Target: DUF4174 domain-containing protein, from Alphaproteobacteria; the sequence may be one domain of it: MTRTLALVFSALFPLVAMAADGSAPADEDFVRPAGDSELSEYLWVNRPIVVFADTPADPRFRQQIDMLLEGEAAMRDRDVVVLTDTDPSARSPIRSQLRPRGFQMVFVDKDGVVKLRKPSPWSTREIGRSIDKTPLREREIRERREGG

Starting binder, a 72-residue minibinder: PSPAERARLERLYQYYKQQYEELFAKTTALMAEMDADEAENREELQRQIDAYWDEMGELVKRMQEIEARLAQ

Structure prediction before any mutation:
Amino acid sequence: MTRTLALVFSALFPLVAMAADGSAPADEDFVRPAGDSELSEYLWVNRPIVVFADTPADPRFRQQIDMLLEGEAAMRDRDVVVLTDTDPSARSPIRSQLRPRGFQMVFVDKDGVVKLRKPSPWSTREIGRSIDKTPLREREIRERREGG
Amino acid sequence: PSPAERARLERLYQYYKQQYEELFAKTTALMAEMDADEAENREELQRQIDAYWDEMGELVKRMQEIEARLAQ
């Protein structure tokens, strides 16, 4: 009985907070649950933006995901993938490694180094600026302009 | 909880949820305004956004307390 009640109420908030979740395979999704994945899976391929909250109902979590989805093209151009973790009790590997408190938005660069950790949502303009200031991104942009 | 207590908790939950959604819509609009090329009042917009996030956070805590009581 208790488990059934908890499932009903949990489903209400996840649906409101996760507009696009579950409609496509995880590997193709711009936003996907952290699940059992590890940060090492993204090394030299992607820039994880990890969005943590203690509950999917956290207003900062919902706002951050909505903004990332709205700016998806700009984020994908920077090889960003968005990983979500809204259940501390699941003890996901990525949560264990990054050890967040409450809501956090964490930018991990392609070299696996945390470059940004924020306790409130940021727009994709601000996130993009932070990515573009890194030495690795500056090199990528220069290489594109020089044809290689 | 009794059937009457459960009904009362559900009405209170819906009241908080309605307040939360109203604040979320206001915050969404303010963030879009702040992100525009004309950021003349960026600091004031940020202060309003922060206040709404704090208020929504309190509403979430109240809703979670109700959820815990309903699960008993």
């Amino acid at each position: 009985m208790t488990r059934t009640l908890a499932l009903v109420f949990s489903a209400l908030f996840p649906l409101v907070a996760m507009a696009a979740d579950g409609s496509a395979p995880a590997d193709e999704d711009f936003v996907r649950p952290a699940g059992d994945s590890e940060l090492s899976e993204y090394l030299w391929v992607n820039r994880p933006i990890v969005v943590f909250a203690d509950t999917p109902a956290d207003p900062r979590f919902r706002q951050q995901i909505d903004m990332l989805l709205e700016g998806e093209a700009a984020m994908r151009d920077r090889d960003v993938v968005v990983l979500t973790d809204t259940d501390p009790s699941a003890r996901s590997p990525i949560r264990s490694q990054l050890r967040p408190r409450g809501f956090q938005m964490v930018f991990v660069d392609k070299d696996g180094v945390v470059k940004l950790r924020k306790p409130s949502p940021w727009s994709t303009r601000e996130i993009g600026r932070s990515i573009d200031k890194t030495p690795l991104r500056e090199r990528e942009i220069r290489e594109r302009r020089e044809g290689g | 909880p009794s059937p009457a207590e459960r009904a009362r908790l559900e009405r209170l939950y819906q009241y908080y949820k309605q307040q939360y959604e109203e604040l979320f819509a206001k915050t969404t609009a303010l963030m879009a305004e702040m992100d525009a090329d004309e950021a003349e009042n960026r600091e004031e917009l940020q202060r309003q956004i922060d206040a709404y996030w704090d208020e929504m956070g309190e509403l979430v805590k109240r809703m979670q307390e109700i959820e815990a009581r309903l699960a008993q």

Every structure and every binding outcome described here is computed; none has been measured in the laboratory.

## Design 1: Trp53Phe

The starting design serves as the first incumbent, and the replacement is Trp53Phe, in helix 2 of the binder. It is predicted to bind far better, so it becomes the new incumbent. Trp53 lies against the target's Arg60, Gln63, Ser120 and Pro121. Phe53 keeps all of these but Ser120 and adds Pro59. The binder also shifts: its Asp50 gains a salt bridge with Arg60 and a hydrogen bond to Ser120, while Tyr20 and the backbone of Phe24 each lose a hydrogen bond. Perhaps a smaller aromatic ring simply fits this surface better.

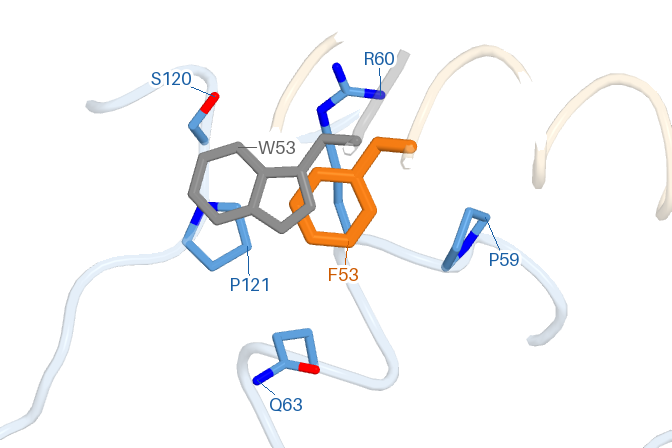
Close-up of Trp53Phe, with the old side chain in gray, the new one in orange, and the target's Pro59, Arg60, Gln63, Ser120 and Pro121 in blue. Each close-up shows one of several predicted models, with close polar atoms joined by dashes; a bond that most other predictions lack is treated as absent in the text.

## Design 2: Glu21Gln and Asp35Glu

Two replacements in helix 1 come together: Glu21Gln and Asp35Glu. The pair comes out behind in the prediction, by a plain margin, and the incumbent stays. Position 21 has no lasting contact with the target before or after. Asp35 hydrogen-bonds to the target's Ser123, and its backbone hydrogen-bonds to Arg125, which it also lies against. Glu35 keeps only the Ser123 bond, and its negative charge still sits near the target's Glu126. The longer acid may fit less well here, but the two changes are not separated.

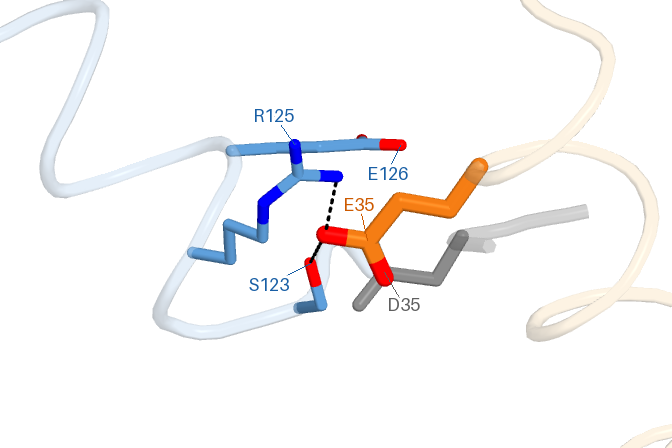
Close-up of Asp35Glu with the target's Ser123, Arg125 and Glu126.

## Design 3: Asp54Ile

The replacement is Asp54Ile, in helix 2. It is predicted to be deleterious, and strongly so; the incumbent stays. Asp54 forms a salt bridge with the target's Arg60, whereas Ile54 finds no lasting partner. Two other contacts disappear as well: the salt bridge from Asp50 to the same arginine, and the hydrogen bond from the backbone of Asp35 to Arg125. A likely reason is that an uncharged side chain cannot answer the positive charge of Arg60.

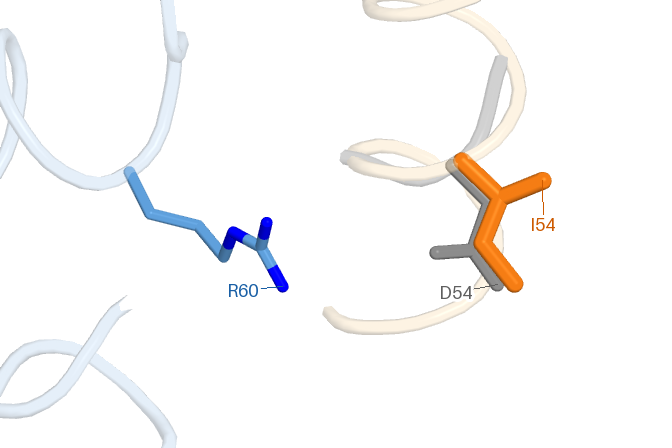
Close-up of Asp54Ile with the target's Arg60.

## Design 4: Glu21Lys and Asp35Asn

This design combines Glu21Lys and Asp35Asn, both in helix 1. It is predicted to bind far worse than the incumbent, which is kept. The model no longer places the binder reliably, so there are no new contacts to read. What is at stake is clearer at position 35, where Asp35 holds Ser123 and Arg125, than at position 21, where Glu21 has no steady partner. Asparagine is close to aspartate in size but lacks its charge, which may matter beside Arg125. The lysine could equally be to blame.

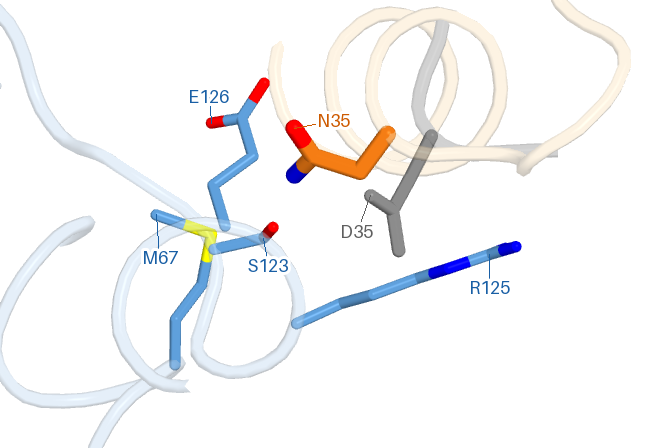
Close-up of Asp35Asn, laid onto the earlier design's pose, with the target's Met67, Ser123, Arg125 and Glu126.

## Design 5: Glu21Val

Here Glu21Val, in helix 1, is made alone. It is predicted to be harmful, by a large margin, and is not carried forward. The predicted placement of the binder becomes unreliable. The contacts do not explain this, because Glu21 touches nothing on the target steadily in the incumbent. The result does show that a residue without a visible contact can still matter to the prediction.

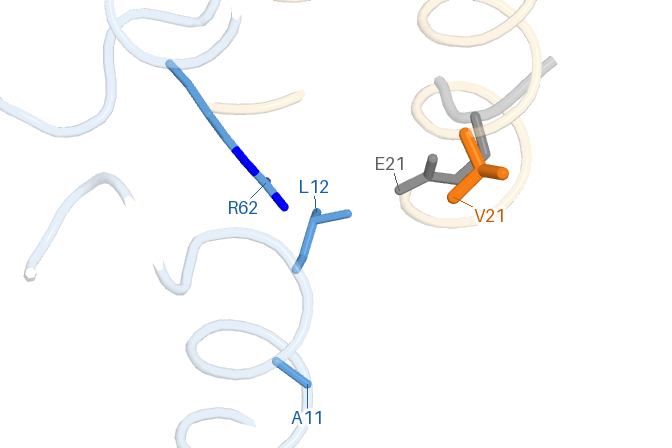
Close-up of Glu21Val with the target's Ala11, Leu12 and Arg62.

## Design 6: Val60Ser

The replacement is Val60Ser, in helix 2. The design comes out far behind in the prediction, and the incumbent stands. Val60 makes only light contact with the target's Ala57 and Pro59, and with Ser60 the model loses its certainty about where the binder sits. Serine is smaller and more polar than valine, so it may suit these nonpolar neighbors less. Such a slight contact, though, hardly accounts for so large a drop.

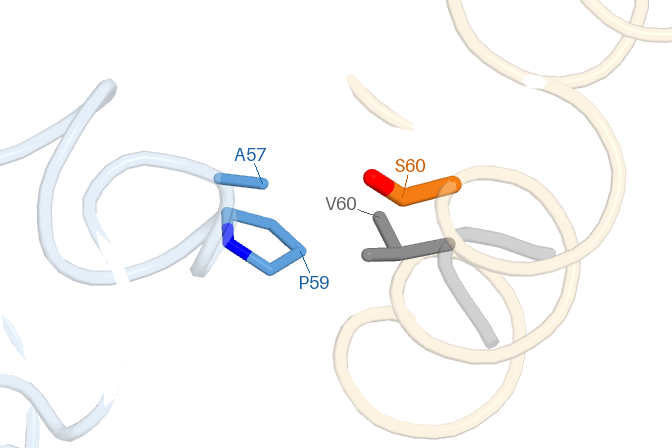
Close-up of Val60Ser with the target's Ala57 and Pro59.

## Design 7: Asp50Glu and Met56Leu

Two helix 2 replacements are made together: Asp50Glu and Met56Leu. The pair is predicted to be beneficial, by a large margin, and both are carried forward in a new incumbent. Yet the contacts at these positions look the same. Glu50, like Asp50, has a salt bridge with the target's Arg60 and a hydrogen bond to Ser120; Leu56, like Met56, rests against Pro59. Tyr20 even loses its contact with Pro59. The listed contacts therefore do not explain the gain, nor can it be assigned to either replacement.

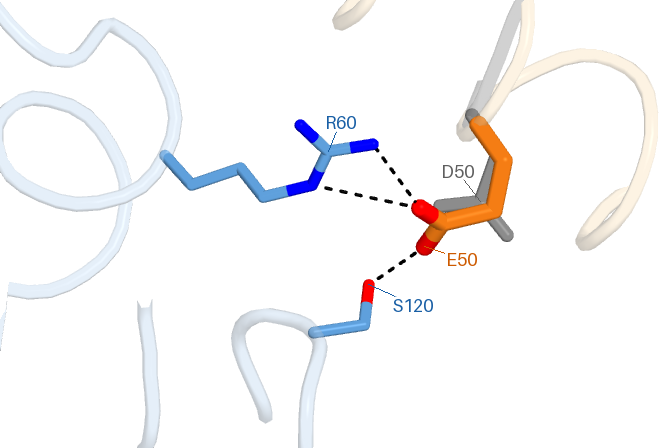
Close-up of Asp50Glu with the target's Arg60 and Ser120.

## Design 8: Gln64Lys

The replacement is Gln64Lys, in helix 2. It is predicted to be neutral, and the incumbent keeps Gln64. Gln64 only grazes the target's Ala57; Lys64 grazes Ala57 and Thr55. Neither side chain forms a salt bridge or a hydrogen bond with the target, so it is reasonable that adding a positive charge here changes little.

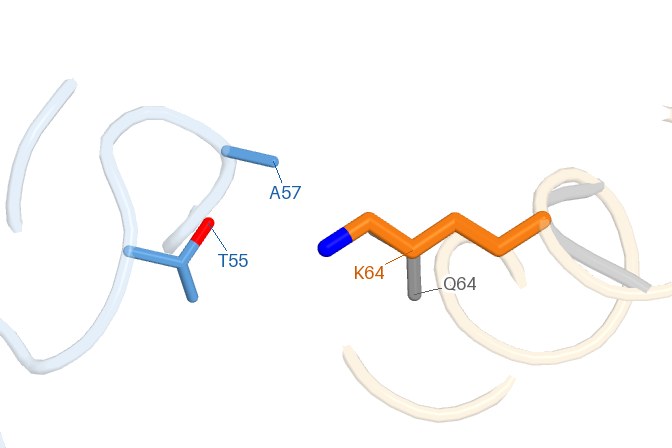
Close-up of Gln64Lys, with the old binder laid onto the new pose, and the target's Thr55 and Ala57.

## Design 9: Tyr20Asp and Asp35Arg

Tyr20Asp and Asp35Arg, both in helix 1, are tried together. The design is predicted to bind far worse, and the incumbent remains. There is one gain: Asp20 forms a salt bridge with the target's Arg62, where Tyr20 makes only passing contact with Pro59 and Arg62. Against that, Arg35 gives up the bonds to Ser123 and Arg125 and merely brushes Ser123 and Glu126, and the binder's Asp37 loses its salt bridge with Arg125. A positive charge at position 35 probably sits poorly beside Arg125, though the pair is not separated.

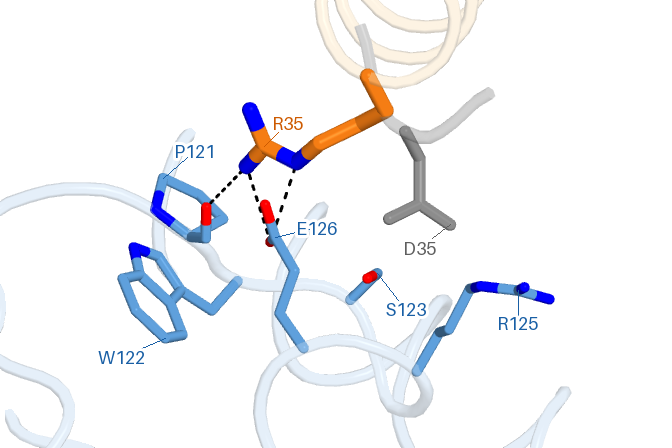
Close-up of Asp35Arg with the target's Pro121, Trp122, Ser123, Arg125 and Glu126.

## Design 10: Glu21Lys and Glu50Met

This design joins Glu21Lys in helix 1 with Glu50Met in helix 2. It is predicted to be very harmful, and neither replacement is kept. In the current incumbent, Glu21 has a salt bridge with the target's Arg62, and Glu50 has one with Arg60 as well as a hydrogen bond to Ser120. Lysine reverses the first charge and methionine removes the second, so both arginines would lose an acidic partner, a plausible cause. The model offers no dependable new pose to confirm it.

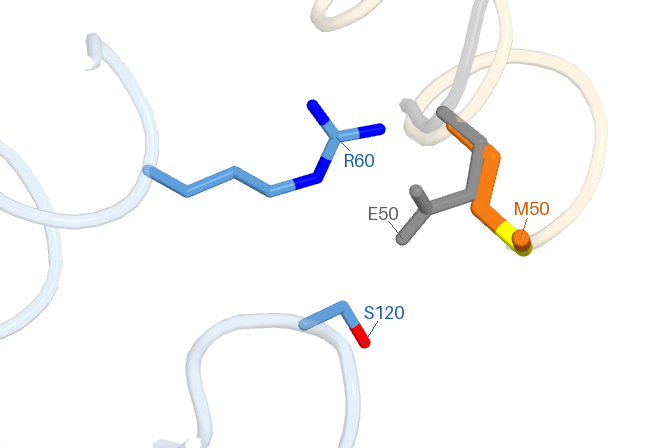
Close-up of Glu50Met with the target's Arg60 and Ser120.

## Design 11: Glu50Val

Now position 50 changes alone, with Glu50Val in helix 2. The design comes out far behind in the prediction, and the incumbent stays. Glu50 gives both a salt bridge to Arg60 and a hydrogen bond to Ser120. Valine, uncharged and nonpolar, can offer neither through its side chain, which likely explains much of the loss. The variant's own placement is too uncertain to show what replaces them.

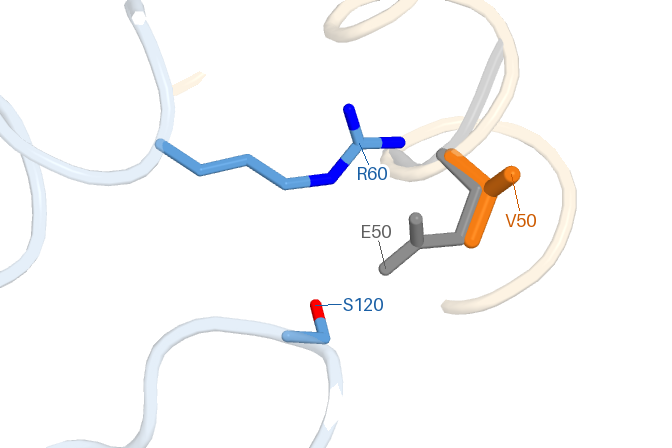
Close-up of Glu50Val, laid onto the earlier design's pose, with the target's Arg60 and Ser120.

## Design 12: Glu21Tyr and Gln46Ile

The replacements are Glu21Tyr in helix 1 and Gln46Ile in helix 2. Together they are predicted to be strongly deleterious, so the incumbent is unchanged. Glu21 has its salt bridge with the target's Arg62 to lose, while Gln46 only skims Ser120. Tyrosine is bulky and carries no negative charge to pair with Arg62, which may be the larger problem. With no trustworthy pose and two changes at once, that remains a guess.

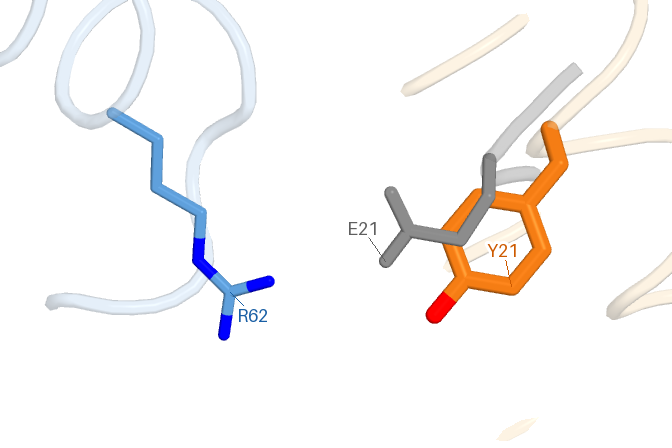
Close-up of Glu21Tyr with the target's Arg62.

## Design 13: Met31Ile and Glu50Ile

Met31Ile in helix 1 is paired with Glu50Ile in helix 2. The pair is predicted to bind far worse than the incumbent, which is retained. Met31 nestles against the target's Gln63, Met67 and Pro121, and Glu50 holds Arg60 and Ser120. The model cannot settle the new interface. Losing the charge at position 50 is a likely contributor, since Glu50Val alone also fares far worse; the effect of Met31Ile stays unknown.

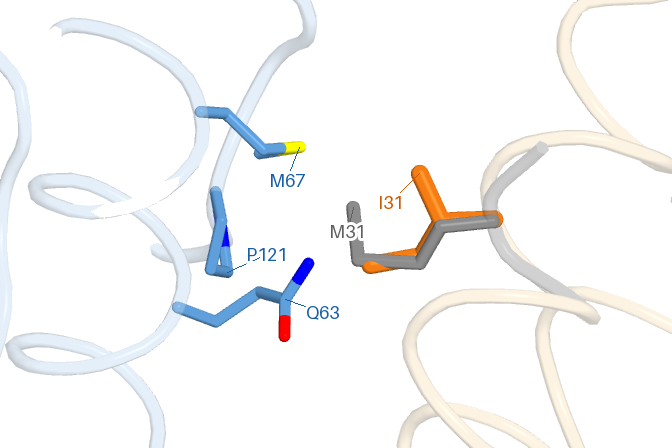
Close-up of Met31Ile, laid onto the earlier design's pose, with the target's Gln63, Met67 and Pro121.

## Design 14: Phe24Tyr and Phe53Ile

Two aromatic residues change: Phe24Tyr in helix 1 and Phe53Ile in helix 2. The design is predicted to be much worse, and the incumbent holds. The binder takes up a different pose. Tyr24 now meets Pro59 instead of the Arg62 and Gln63 that Phe24 covers. Ile53 touches Asp58 and Pro59, leaving Arg60, Gln63 and Pro121. Isoleucine lacks the flat ring of phenylalanine and may not hold this site, but the pair leaves the cause open.

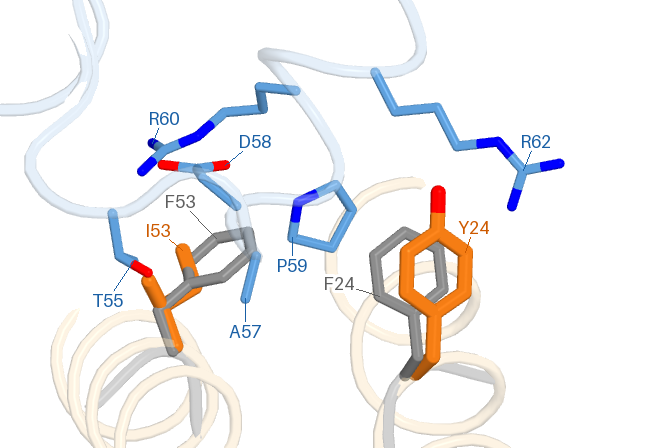
Close-up of Phe53Ile and Phe24Tyr, with the old binder laid onto the new pose, and the target's Thr55, Ala57, Asp58, Pro59, Arg60 and Arg62.

## Design 15: Phe24Lys and Phe53Trp

The same two positions change again, to Phe24Lys and Phe53Trp. The result is predicted to be harmful by a wide margin, and the incumbent stays. Lys24 gains a salt bridge with the target's Asp66 but gives up Arg62 and Gln63. Trp53 keeps every contact of Phe53 and adds Ser120, while Met31 loses Pro121. One possible reason is that lysine brings a positive charge into the neighborhood of Arg62. More contacts at position 53 clearly do not guarantee a better prediction.

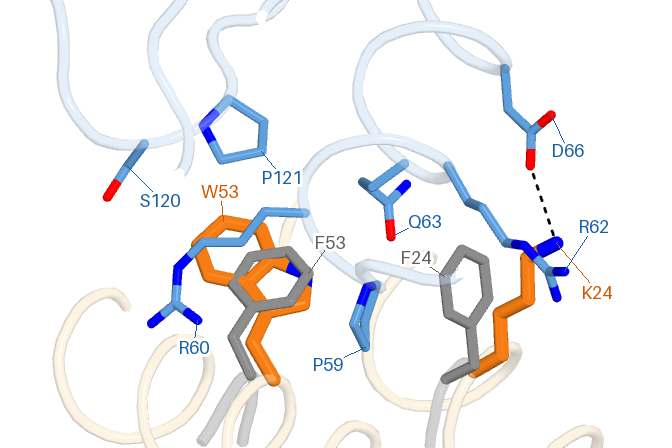
Close-up of Phe53Trp and Phe24Lys with the target's Pro59, Arg60, Arg62, Gln63, Asp66, Ser120 and Pro121.

## Design 16: Phe24Tyr and Val60Phe

Phe24Tyr in helix 1 now comes with Val60Phe in helix 2. This design, too, comes out far behind in the prediction and is set aside. Phe24 covers Arg62 and Gln63, whereas Val60 lightly touches Ala57. Phenylalanine is much larger than valine and may crowd position 60. No reliable pose emerges to test that idea, and the two replacements cannot be told apart.

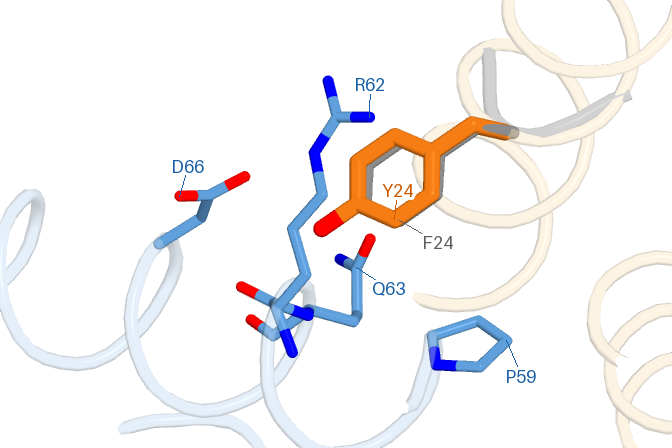
Close-up of Phe24Tyr, laid onto the earlier design's pose, with the target's Pro59, Arg62, Gln63 and Asp66.

## Design 17: Glu50Asp and Phe53Trp

Both replacements, Glu50Asp and Phe53Trp, lie in helix 2 and restore residues from the starting design. The pair is predicted to bind far worse, and the incumbent is kept. Asp50 has no steady partner here, so the bonds to Arg60 and Ser120 are gone. Trp53 retains Arg60 and Pro121 but leaves Pro59 and Gln63. Tyr20 and Val60 both gain contact with Pro59, without rescuing the design. The shorter acid may not reach its partners in this pose.

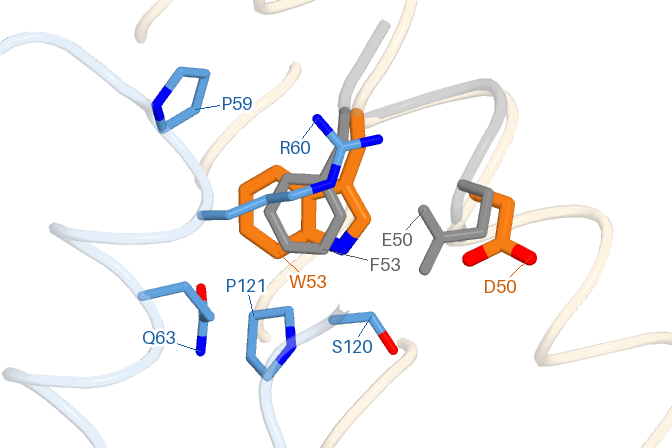
Close-up of Phe53Trp and Glu50Asp with the target's Pro59, Arg60, Gln63, Ser120 and Pro121.

## Design 18: Asp35Phe and Phe53Met

Asp35Phe in helix 1 is combined with Phe53Met in helix 2. The design is predicted to be highly deleterious, and the incumbent stays. Asp35 holds Ser123 and Arg125; Phe53 covers Pro59, Arg60, Gln63 and Pro121. Phenylalanine removes the negative charge near Arg125, and methionine removes an aromatic ring. Either loss could matter, and the unsettled pose does not say which.

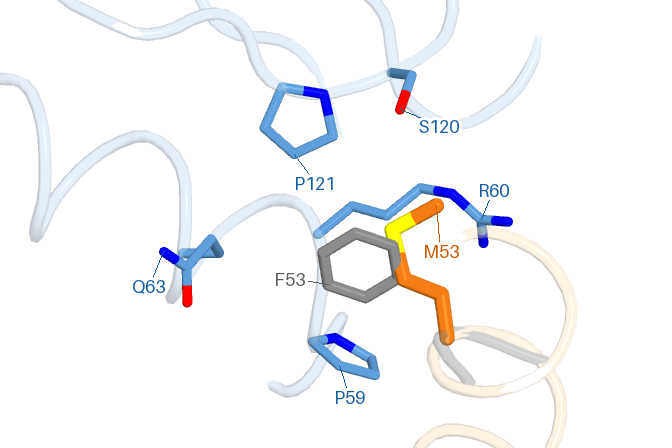
Close-up of Phe53Met, laid onto the earlier design's pose, with the target's Pro59, Arg60, Gln63, Ser120 and Pro121.

## Design 19: Phe24Tyr and Ala32Lys

Phe24Tyr is tried with Ala32Lys, both in helix 1. The pair is predicted to be helpful, by a plain margin, and both replacements enter a new incumbent. Tyr24 still lies over the target's Arg62 and Gln63, and now hydrogen-bonds to the backbone of both and to the side chains of Gln63 and Asp66. Lys32 forms a salt bridge with Glu70, where Ala32 has no steady contact. The added polar and charged partners probably help, though the share of each is unknown.

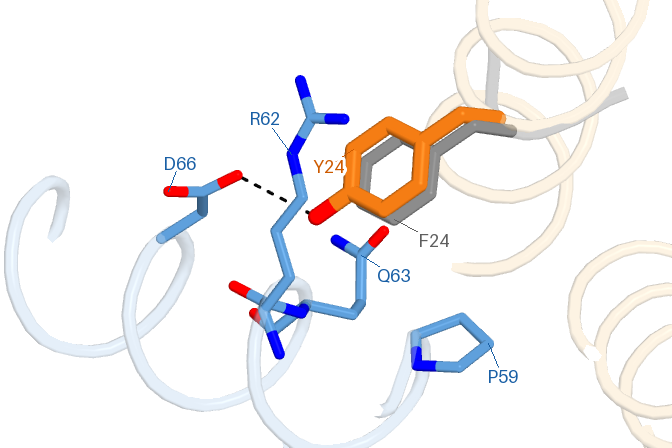
Close-up of Phe24Tyr with the target's Pro59, Arg62, Gln63 and Asp66.

## The final design

The last incumbent is the best design overall, and it is predicted to bind far better than the start. It carries Phe24Tyr, Ala32Lys, Asp50Glu, Trp53Phe and Met56Leu: PSPAERARLERLYQYYKQQYEELYAKTTALMKEMDADEAENREELQRQIEAYFDELGELVKRMQEIEARLAQ

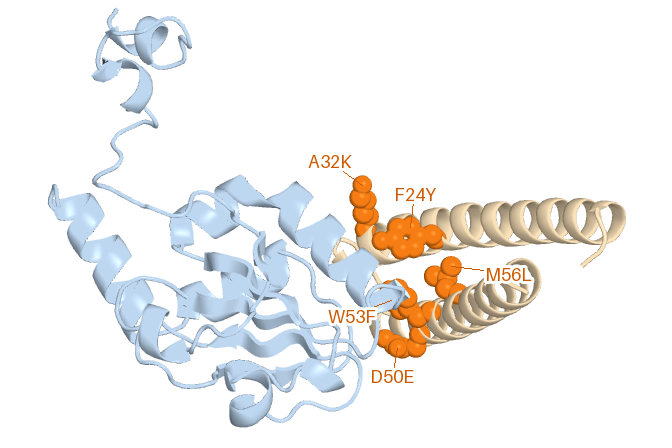
The whole final complex, with the target in pale blue, the binder in pale orange, and the side chains that differ from the start as orange spheres.

## What this target wants from a binder

The predictions favor acidic side chains facing the target's arginines. Position 54 wants a negative charge for Arg60: Asp54Ile alone is far worse. Position 50 wants glutamate, which serves Arg60 and Ser120; valine alone fails, and methionine, isoleucine and aspartate fail in pairs. Glutamate is also favored at position 21, where valine alone fails, although its salt bridge with Arg62 appears only in later incumbents. Asp35 and Asp37 face Arg125. Every design that changes Asp35 fares worse, but always with a second replacement.

Position 53 favors phenylalanine, set against Pro59, Arg60, Gln63 and Pro121. It beats tryptophan directly; isoleucine and methionine are tried only in losing pairs. Position 24 accepts tyrosine when Lys32 is present, but two other pairs containing Tyr24 fail, so its own value is unsettled. Lys32 suits the acidic Glu70. Leu56 against Pro59 is a sound choice, though never tested alone. Position 60 is best left as valine, while position 64 tolerates either glutamine or lysine.

The predictions advise against removing or reversing the acidic charges near Arg60, Arg62 and Arg125, and against judging a replacement by its number of contacts alone.